Mutating a nanobody against ribosome-binding factor A

The target is ribosome-binding factor A from the Parcubacteria group, possibly a single domain of it.

Target sequence: MKERRRERLASFIREELPDFFKQEFDVLVNVLISILHIEITESGARTDVFVSVFPDDHKEQVAKALKMRENKAAHFLRSRLRSKYAPAVRFHVR

Starting nanobody, numbered sequentially rather than by an antibody scheme: QVQLQESGGGLVQAGGSLRLSCAASGNSISGYAIGWYRQAPGKEREFVAAIDSGGRTKYADSVKGRFTISRDNAKNTVYLQMNSLKPEDTAVYYCASKLPIYWGQGTQVTVSS

Computed backbone of the complex, before any changes:
């Protein structure tokens, strides 16, 4: 996949993922999940999403919840891209 | 639903100060974590500072020591005091609540050299 196409895809995902977080975590009023950056593998097969969690004592809970939702995130992004193929999504809590 | 409105942006010389306000309506923010984010032209939106319901704070490394986040629950408002401003701080500043899903409209901060 060309670098420019990867950059456009990462920007699209960054703009769309907040809706997924709203869908999945709307009840968490005292927690902020911030996207730090997004990396897409050269093949385009995997999207790595790096997030921070505030306050820190919620990190482990959120990391677990995000990991359980990686497949759901992939399907969400496929729907927004109008693609028949969902790339793998991996969340990394810093 | 909580609705957020940013204000206090403007043009300021390097080394100057601004205070941004994030006024909330529709619900009380006393139980919410609130964050400030910024987006410069051609760049991705980035985290600046956050404050939780208990007053714990976090800052991006690039603003530590220069910016201070605070909250006034009686006024349903969160503030970002920005001191020692640099041209690199030029951006649209947004406040957000709930997993940064509920964004304000943003306020422009321009720092001239």
């Amino acid at each position: 996949m060309k670098e420019r196409r990867r950059e456009r895809l990462a920007s699209f995902i960054r703009e769309e993922l907040p809706d997924f977080f709203k869908q999945e975590f709307d009840v968490l009023v005292n927690v902020l999940i911030s996207i730090l950056h997004i990396e897409i593998t050269e093949s385009g097969a995997r999207t790595d999403v790096f997030v921070s969690v505030f306050p820190d004592d919620h990190k482990e809970q959120v990391a677990k919840a995000l990991k359980m939702r990686e497949n759901k995130a992939a399907h969400f992004l496929r729907s927004r891209l109008r693609s028949k193929y969902a790339p793998a999504v991996r969340f990394h809590v810093r | 639903q909580v609705q957020l409105q940013e204000s206090g942006g403007g043009l300021v010389q390097a080394g100057g100060s601004l205070r941004l306000s994030c006024a909330a309506s529709g619900n009380s923010i006393s139980g919410y974590a609130i964050g400030w984010y910024r987006q410069a032209p051609g760049k991705e939106r980035e985290f600046v500072a956050a404050i939780d319901s208990g007053g714990r704070t976090k800052y991006a490394d690039s603003v530590k020591g220069r910016f201070t986040i605070s909250r006034d629950n009686a006024k349903n408002t969160v503030y970002l005091q920005m001191n020692s401003l640099k041209p690199e701080d030029t951006a649209v500043y947004y406040c957000a609540s709930k997993l940064p899903i509920y964004w304000g409209q943003g306020t422009q901060v321009t720092v001239s050299s």

Every structure and binding change here is a computational prediction, not an experimental observation.

1. Q: Is Gly35Asp + Lys58Asn + Leu99Phe an upgrade over the starting nanobody? A: No, it is predicted to be a large downgrade, with no reliable pose. In the parent sequence, CDR1 Gly35 only grazes target Leu32, and CDR2 Lys58 rests on target Phe54. CDR3 Leu99 nestles among target Phe25, Leu28, Leu32 and Ile33 and forms a backbone hydrogen bond with Val31. Added charge or bulk may disturb this hydrophobic surface, but no single mutation can be blamed.

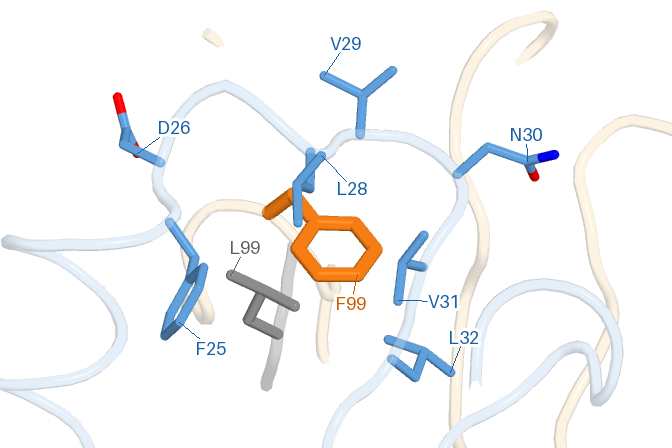
Leu99Phe overlaid on the parent pose near target Phe25, Leu28 and Leu32, with the old side chain gray, the new one orange and target residues blue. The close-ups each come from a single predicted structure, whose polar contacts are dashed; some don't hold up in repeat predictions, and the text doesn't count them.

2. Q: How does Lys58Val look for binding? A: Poor; predicted binding deteriorates, and the model cannot place the mutant with confidence. Lysine lays a long, flexible chain against target Phe54. Valine is short, branched and uncharged, so it may lack the reach or polarity this spot needs.

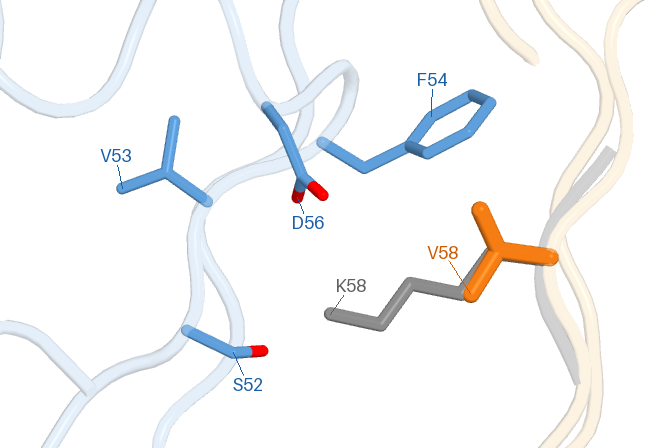
Lys58Val overlaid on the parent pose near target Val53, Phe54 and Asp56.

3. Q: Imagine a binder that differs from the parent sequence only by Lys58Arg. How would its affinity compare? A: Its predicted affinity is higher. Arginine keeps the packing on target Phe54 and adds a hydrogen bond to the Val53 backbone and a salt bridge with Asp56. Its broad, positively charged tip can serve several partners at once, which probably explains the gain. Arg58 is carried forward.

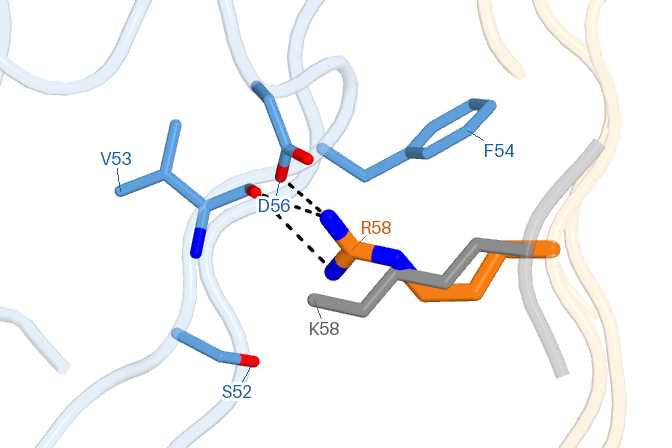
Lys58Arg beside target Val53, Phe54 and Asp56.

4. Q: Might Lys98Leu make this a weaker binder? A: Yes, a far weaker one in the prediction, with no dependable pose. In the current parent sequence, CDR3 Lys98 lies against target Asp26 and Val29, and holds Asp26 through both a salt bridge and a hydrogen bond to its backbone. Leucine's side chain can make neither polar link, a likely cost in this setting.

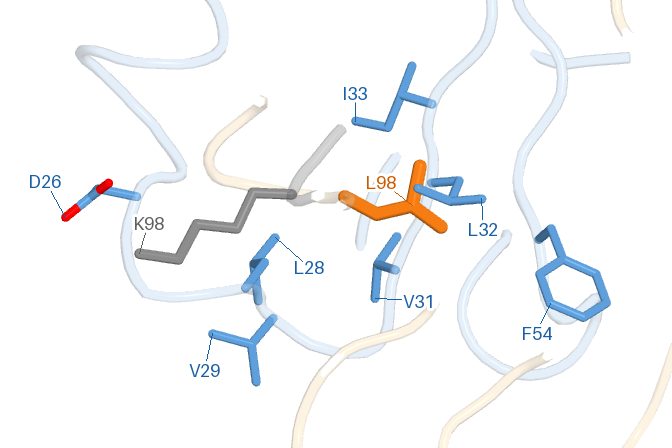
Lys98Leu overlaid on the parent pose near target Asp26, Leu28 and Val29.

5. Q: Does Ile51Tyr help or hurt? A: It hurts predicted binding badly, leaving the pose uncertain. Ile51 in CDR2 only brushes target Phe54, so lost contacts hardly explain this. The position usually faces into the nanobody, where a tyrosine might distort the loop.

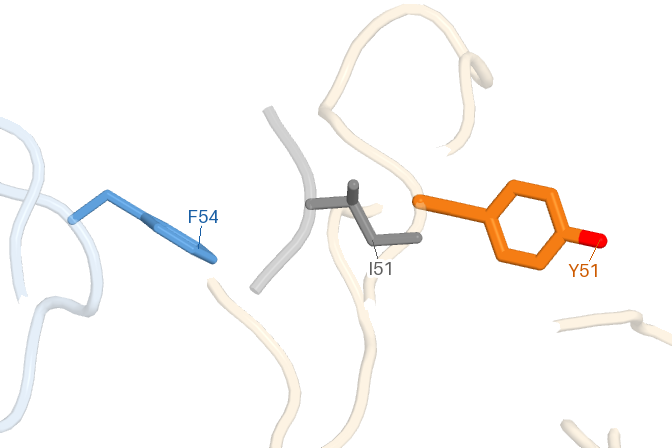
Ile51Tyr near target Phe54.

6. Q: Is Ala33Leu + Leu99Phe + Tyr102Arg an upgrade over the parent sequence? A: No, the model predicts a steep downgrade and finds no convincing pose. CDR1 Ala33 fits against target Asn30, Val31 and Leu32, with a backbone hydrogen bond to Val29. Leu99 contacts target Phe25, Val31 and Ile33, while CDR3 Tyr102 leans on target Lys22 and hydrogen-bonds to Asp26. Crowding at 33 or 99 is plausible, as is repulsion between the new arginine and Lys22, but these effects cannot be separated.

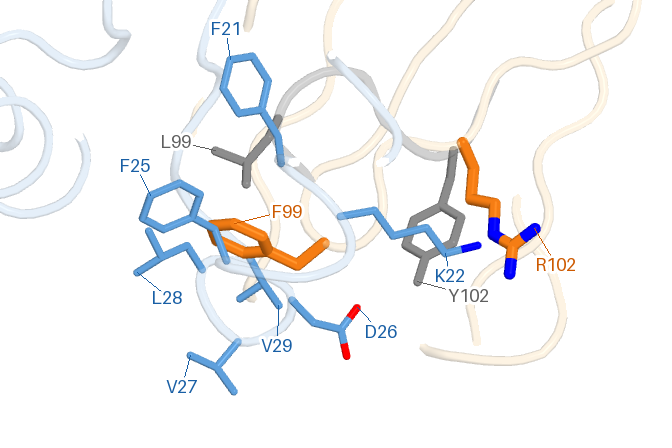
Leu99Phe and Tyr102Arg overlaid on the parent pose near target Lys22, Phe25 and Asp26.

7. Q: How does Asp52Phe look for binding? A: Very poor; predicted binding falls sharply, and no clear pose emerges. CDR2 Asp52 sits against target Phe54 and Pro55. Those neighbours might seem to invite an aromatic ring, but there may be no room for one, or the aspartate may help shape its own loop.

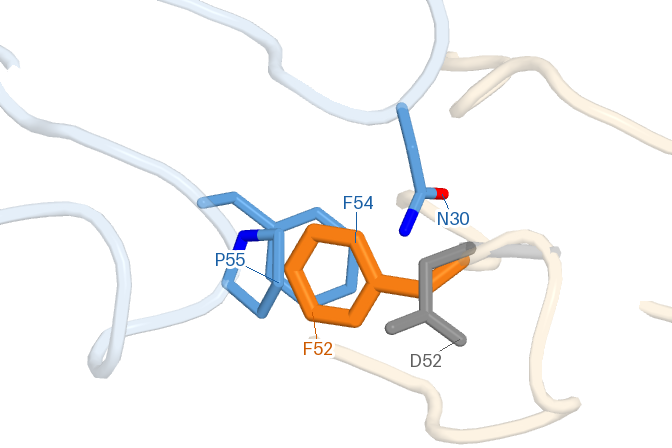
Asp52Phe overlaid on the parent pose near target Asn30, Phe54 and Pro55.

8. Q: Suppose the only change is Gly31Thr. How would affinity compare? A: It is predicted to be higher. Glycine and threonine alike only skim target Val29 and Asn30, so the contacts at this position do not explain the gain. Threonine may steady CDR1 by limiting its flexibility. Thr31 joins Arg58 in the parent sequence.

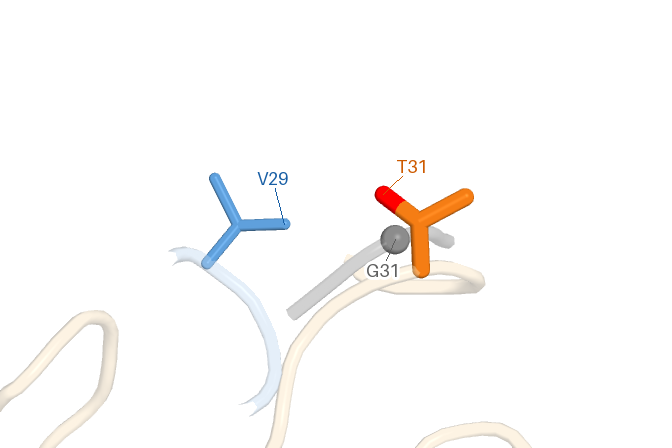
Gly31Thr beside target Val29.

9. Q: Would Ile101Leu weaken binding? A: Yes, the prediction is much weaker binding, without a trustworthy pose. CDR3 Ile101 rests against Lys22 on a target helix. Leucine is just as large and hydrophobic, so the contacts offer little explanation. Moving the side-chain branch away from the backbone may change how the loop sits.

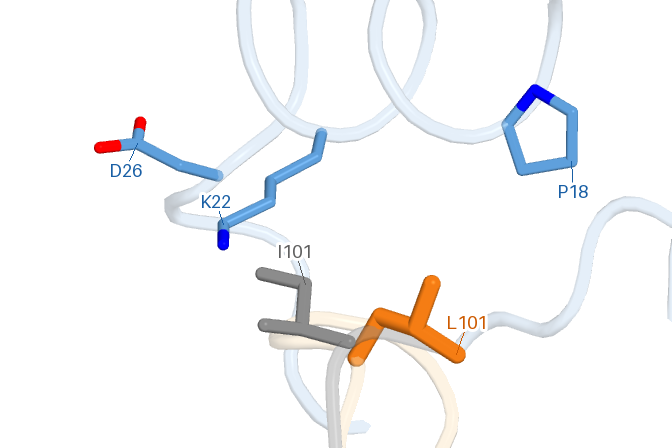
Ile101Leu overlaid on the parent pose near target Pro18, Lys22 and Asp26.

10. Q: With Thr31 now present, does Lys98Leu help or hurt? A: It hurts predicted binding, though less severely than before. Leucine keeps the contact with target Val29 but loses lysine's packing on Asp26 and its hydrogen bond to that residue's backbone. Binder Leu99 gains a contact with target Val31, apparently too little to compensate.

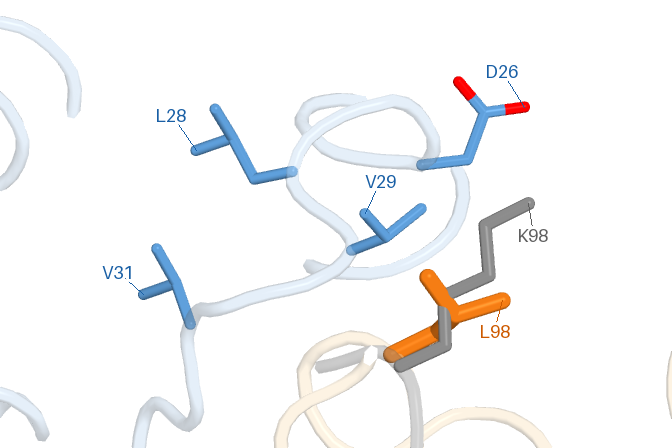
Lys98Leu beside target Asp26, Val29 and Val31.

11. Q: Is Ala33Ser + Ala50Leu + Ile101Asp an upgrade? A: No, it is a major predicted downgrade, and the pose is unresolved. Ala33 fits against the target's Val29 to Leu32 stretch and Phe54, CDR2 Ala50 also touches Phe54, and Ile101 meets target Lys22. The mutant adds polarity at 33, bulk at 50 and charge at 101, any of which could spoil the fit.

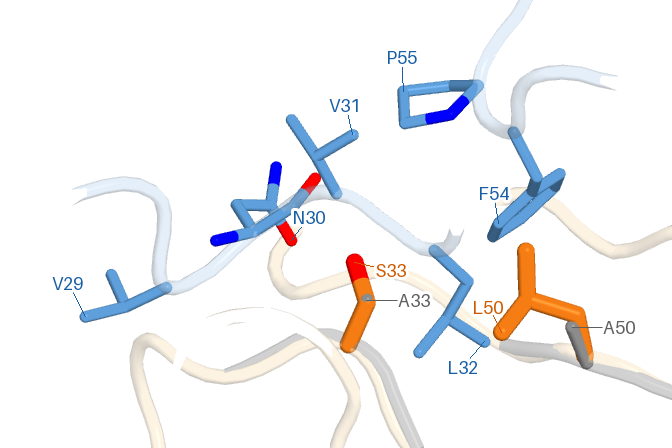
Ala33Ser and Ala50Leu overlaid on the parent pose near target Asn30, Leu32 and Phe54.

12. Q: How does Lys98Asn look for binding? A: Promising; predicted binding improves. Like lysine, asparagine hydrogen-bonds to the target's Asp26 backbone and touches Val29. It also bonds to the Leu28 backbone, packs against Leu28 and pairs backbone to backbone with Ile33. Binder Leu99, Pro100 and Ile101 gain contacts with target Asp26, Ser34 and Pro18, respectively. This closer CDR3 fit seems to outweigh the loss of binder Ala33's hydrogen bond to target Asn30 and framework Glu44's salt bridge with target Arg14. Asn98 is kept.

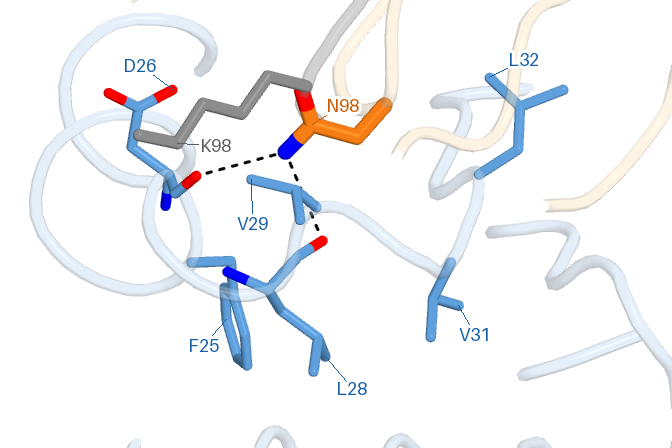
Lys98Asn beside target Asp26, Leu28 and Val29.

13. Q: Picture the parent sequence with just Pro100Leu. How would its affinity compare? A: Predicted affinity is roughly unchanged. CDR3 Pro100 lies on target Leu32 and Ser34, whereas leucine finds no lasting partner. Binder Asn98 loses its bonds to the target's Asp26 and Leu28 backbones, but Glu44 regains target Arg14 and Ala33 contacts target Phe54. Gains and losses appear to cancel, and Pro100 stays.

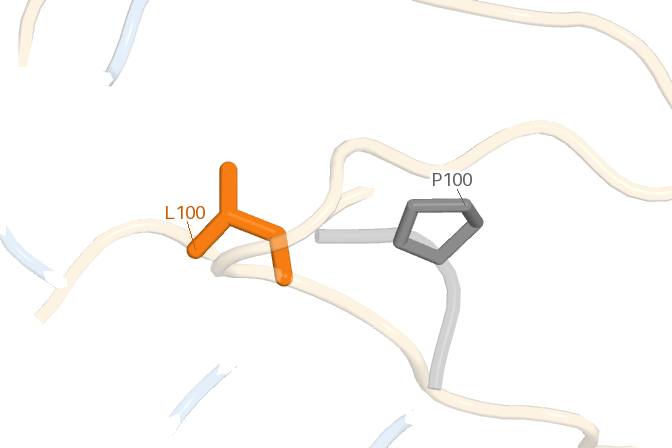
Pro100Leu, with the earlier binder overlaid on the new pose and no target residue near enough to draw.

14. Q: Might Ser28Thr + Gly54Lys + Asn98Leu make a weaker binder? A: Yes, far weaker by prediction, with no settled pose. Binder Ser28 in CDR1 and Gly54 in CDR2 have no consistent target contacts. Leu98 removes the amide that bonds to the target's Asp26 and Leu28 backbones, but replacing a loop glycine could also strain CDR2, so the cause remains open.

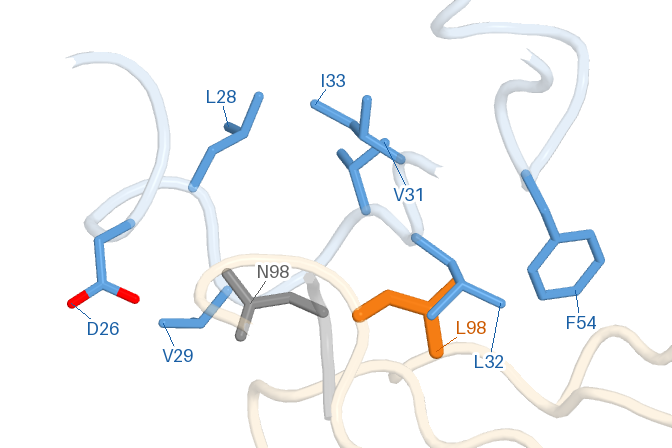
Asn98Leu overlaid on the parent pose near target Asp26, Leu28 and Ile33.

15. Q: Does Asn98Leu + Pro100Leu + Ile101Thr help or hurt? A: It helps predicted binding. Leu98 trades asparagine's hydrogen bonds for hydrophobic packing against target Phe21, Val31 and Ile33, while binder Leu99 leaves Phe25 and Ile33. Leu100 gives up proline's contacts, and Thr101 only grazes target Pro18, where isoleucine met both Pro18 and Lys22. Elsewhere, binder Ala33 gains target Phe54 and a hydrogen bond to Asn30, and Glu44 bonds to target Ser11. CDR3 seems to rearrange so that Leu98 reaches a patch it missed in trial 10. The credit belongs to the combination, and all three mutations are carried forward.

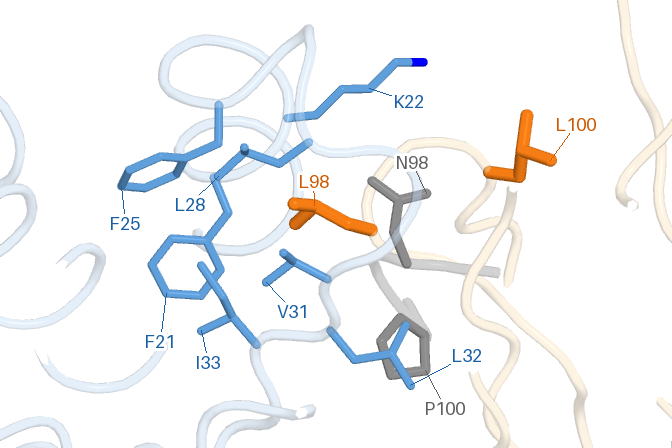
Asn98Leu and Pro100Leu with target Phe21, Val31 and Ile33.

16. Q: Is Ala50Tyr an upgrade over this parent sequence? A: No, it is a large predicted downgrade, lacking a credible pose. Alanine's methyl group already reaches target Phe54, so a tyrosine ring probably crowds a space that is already filled.

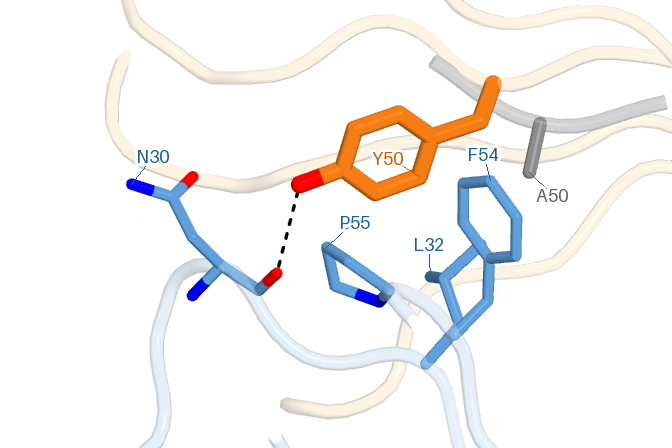
Ala50Tyr overlaid on the parent pose near target Leu32, Phe54 and Pro55.

17. Q: How does Arg58Ile look for binding? A: Very poor; predicted binding deteriorates greatly. Isoleucine still touches target Phe54 but loses the Val53 backbone hydrogen bond and the Asp56 salt bridge. Binder Ala33 and Glu44 also shed contacts, although Asp52 regains target Pro55. Together with the valine and arginine mutants, this suggests that hydrophobic packing alone is insufficient at 58.

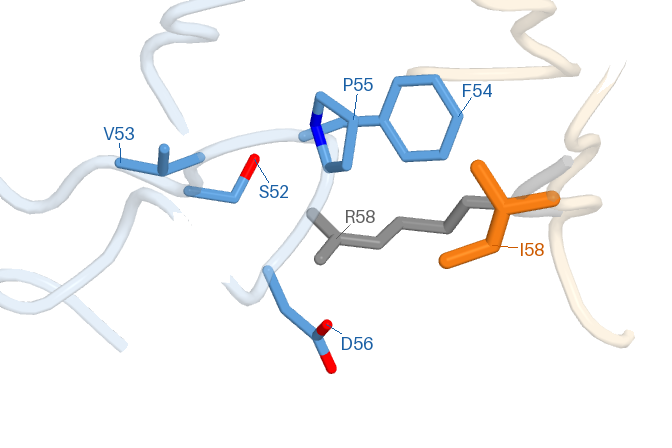
Arg58Ile beside target Val53, Phe54 and Asp56.

18. Q: Imagine changing only Ala33Met. How would affinity compare? A: It is predicted to be far lower, with no well-defined pose. Ala33 hydrogen-bonds through its backbone to target Val29 and Asn30 and is hemmed in by Asn30, Val31, Leu32 and Phe54. Methionine probably pushes the chains too far apart to keep those bonds.

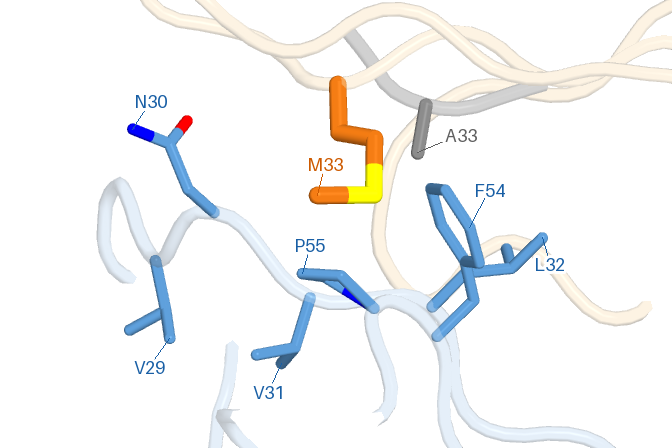
Ala33Met overlaid on the parent pose near target Val29, Asn30, Leu32 and Phe54.

The best design is the mutant from trial 15, which differs from the start by Gly31Thr + Lys58Arg + Lys98Leu + Pro100Leu + Ile101Thr. It is predicted to bind far better than the starting nanobody, with a confidently modelled interface.

Final sequence: QVQLQESGGGLVQAGGSLRLSCAASGNSISTYAIGWYRQAPGKEREFVAAIDSGGRTRYADSVKGRFTISRDNAKNTVYLQMNSLKPEDTAVYYCASLLLTYWGQGTQVTVSS

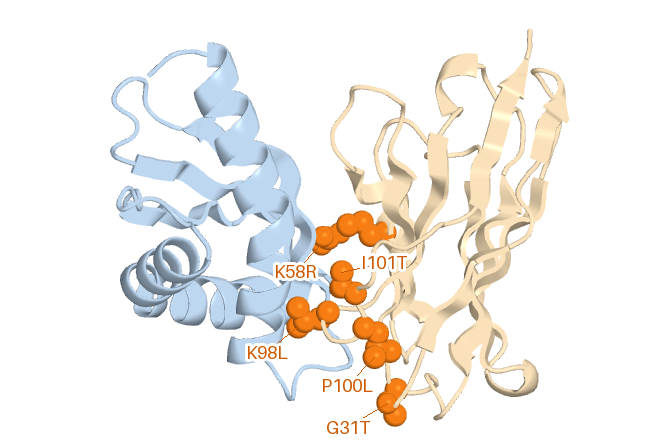
The final complex, with the target pale blue, the binder pale orange and side chains that differ from the start as orange spheres.

What does this target want from a binder? The predictions favor a close fit around its Val29 to Ile33 stretch and Phe54. That means small alanines at binder positions 33 and 50, with Ile51 and Asp52 retained and threonine preferred to glycine at 31. Position 58 does best with arginine, which combines packing on target Phe54 with polar links to Val53 and Asp56. Position 98 depends on its neighbours: asparagine suits the target's Asp26 and Leu28 backbones, while leucine is favored only alongside Leu100 and Thr101, where it reaches target Phe21, Val31 and Ile33.

In the final model, binder Leu99 lies against target Lys22, Asp26 and Val29. Further support comes from binder Tyr32 on target Val29, Tyr37 on Ser34, Ser53 on Asn30, and salt bridges from binder Glu44, Arg45 and Arg56 to target Arg14, Glu15 and Asp57, although none of these binder positions is tested alone. The predictions argue against bulky replacements at 33 and 50 to 52, branched hydrophobic residues at 58, and even the conservative Ile101Leu on its own.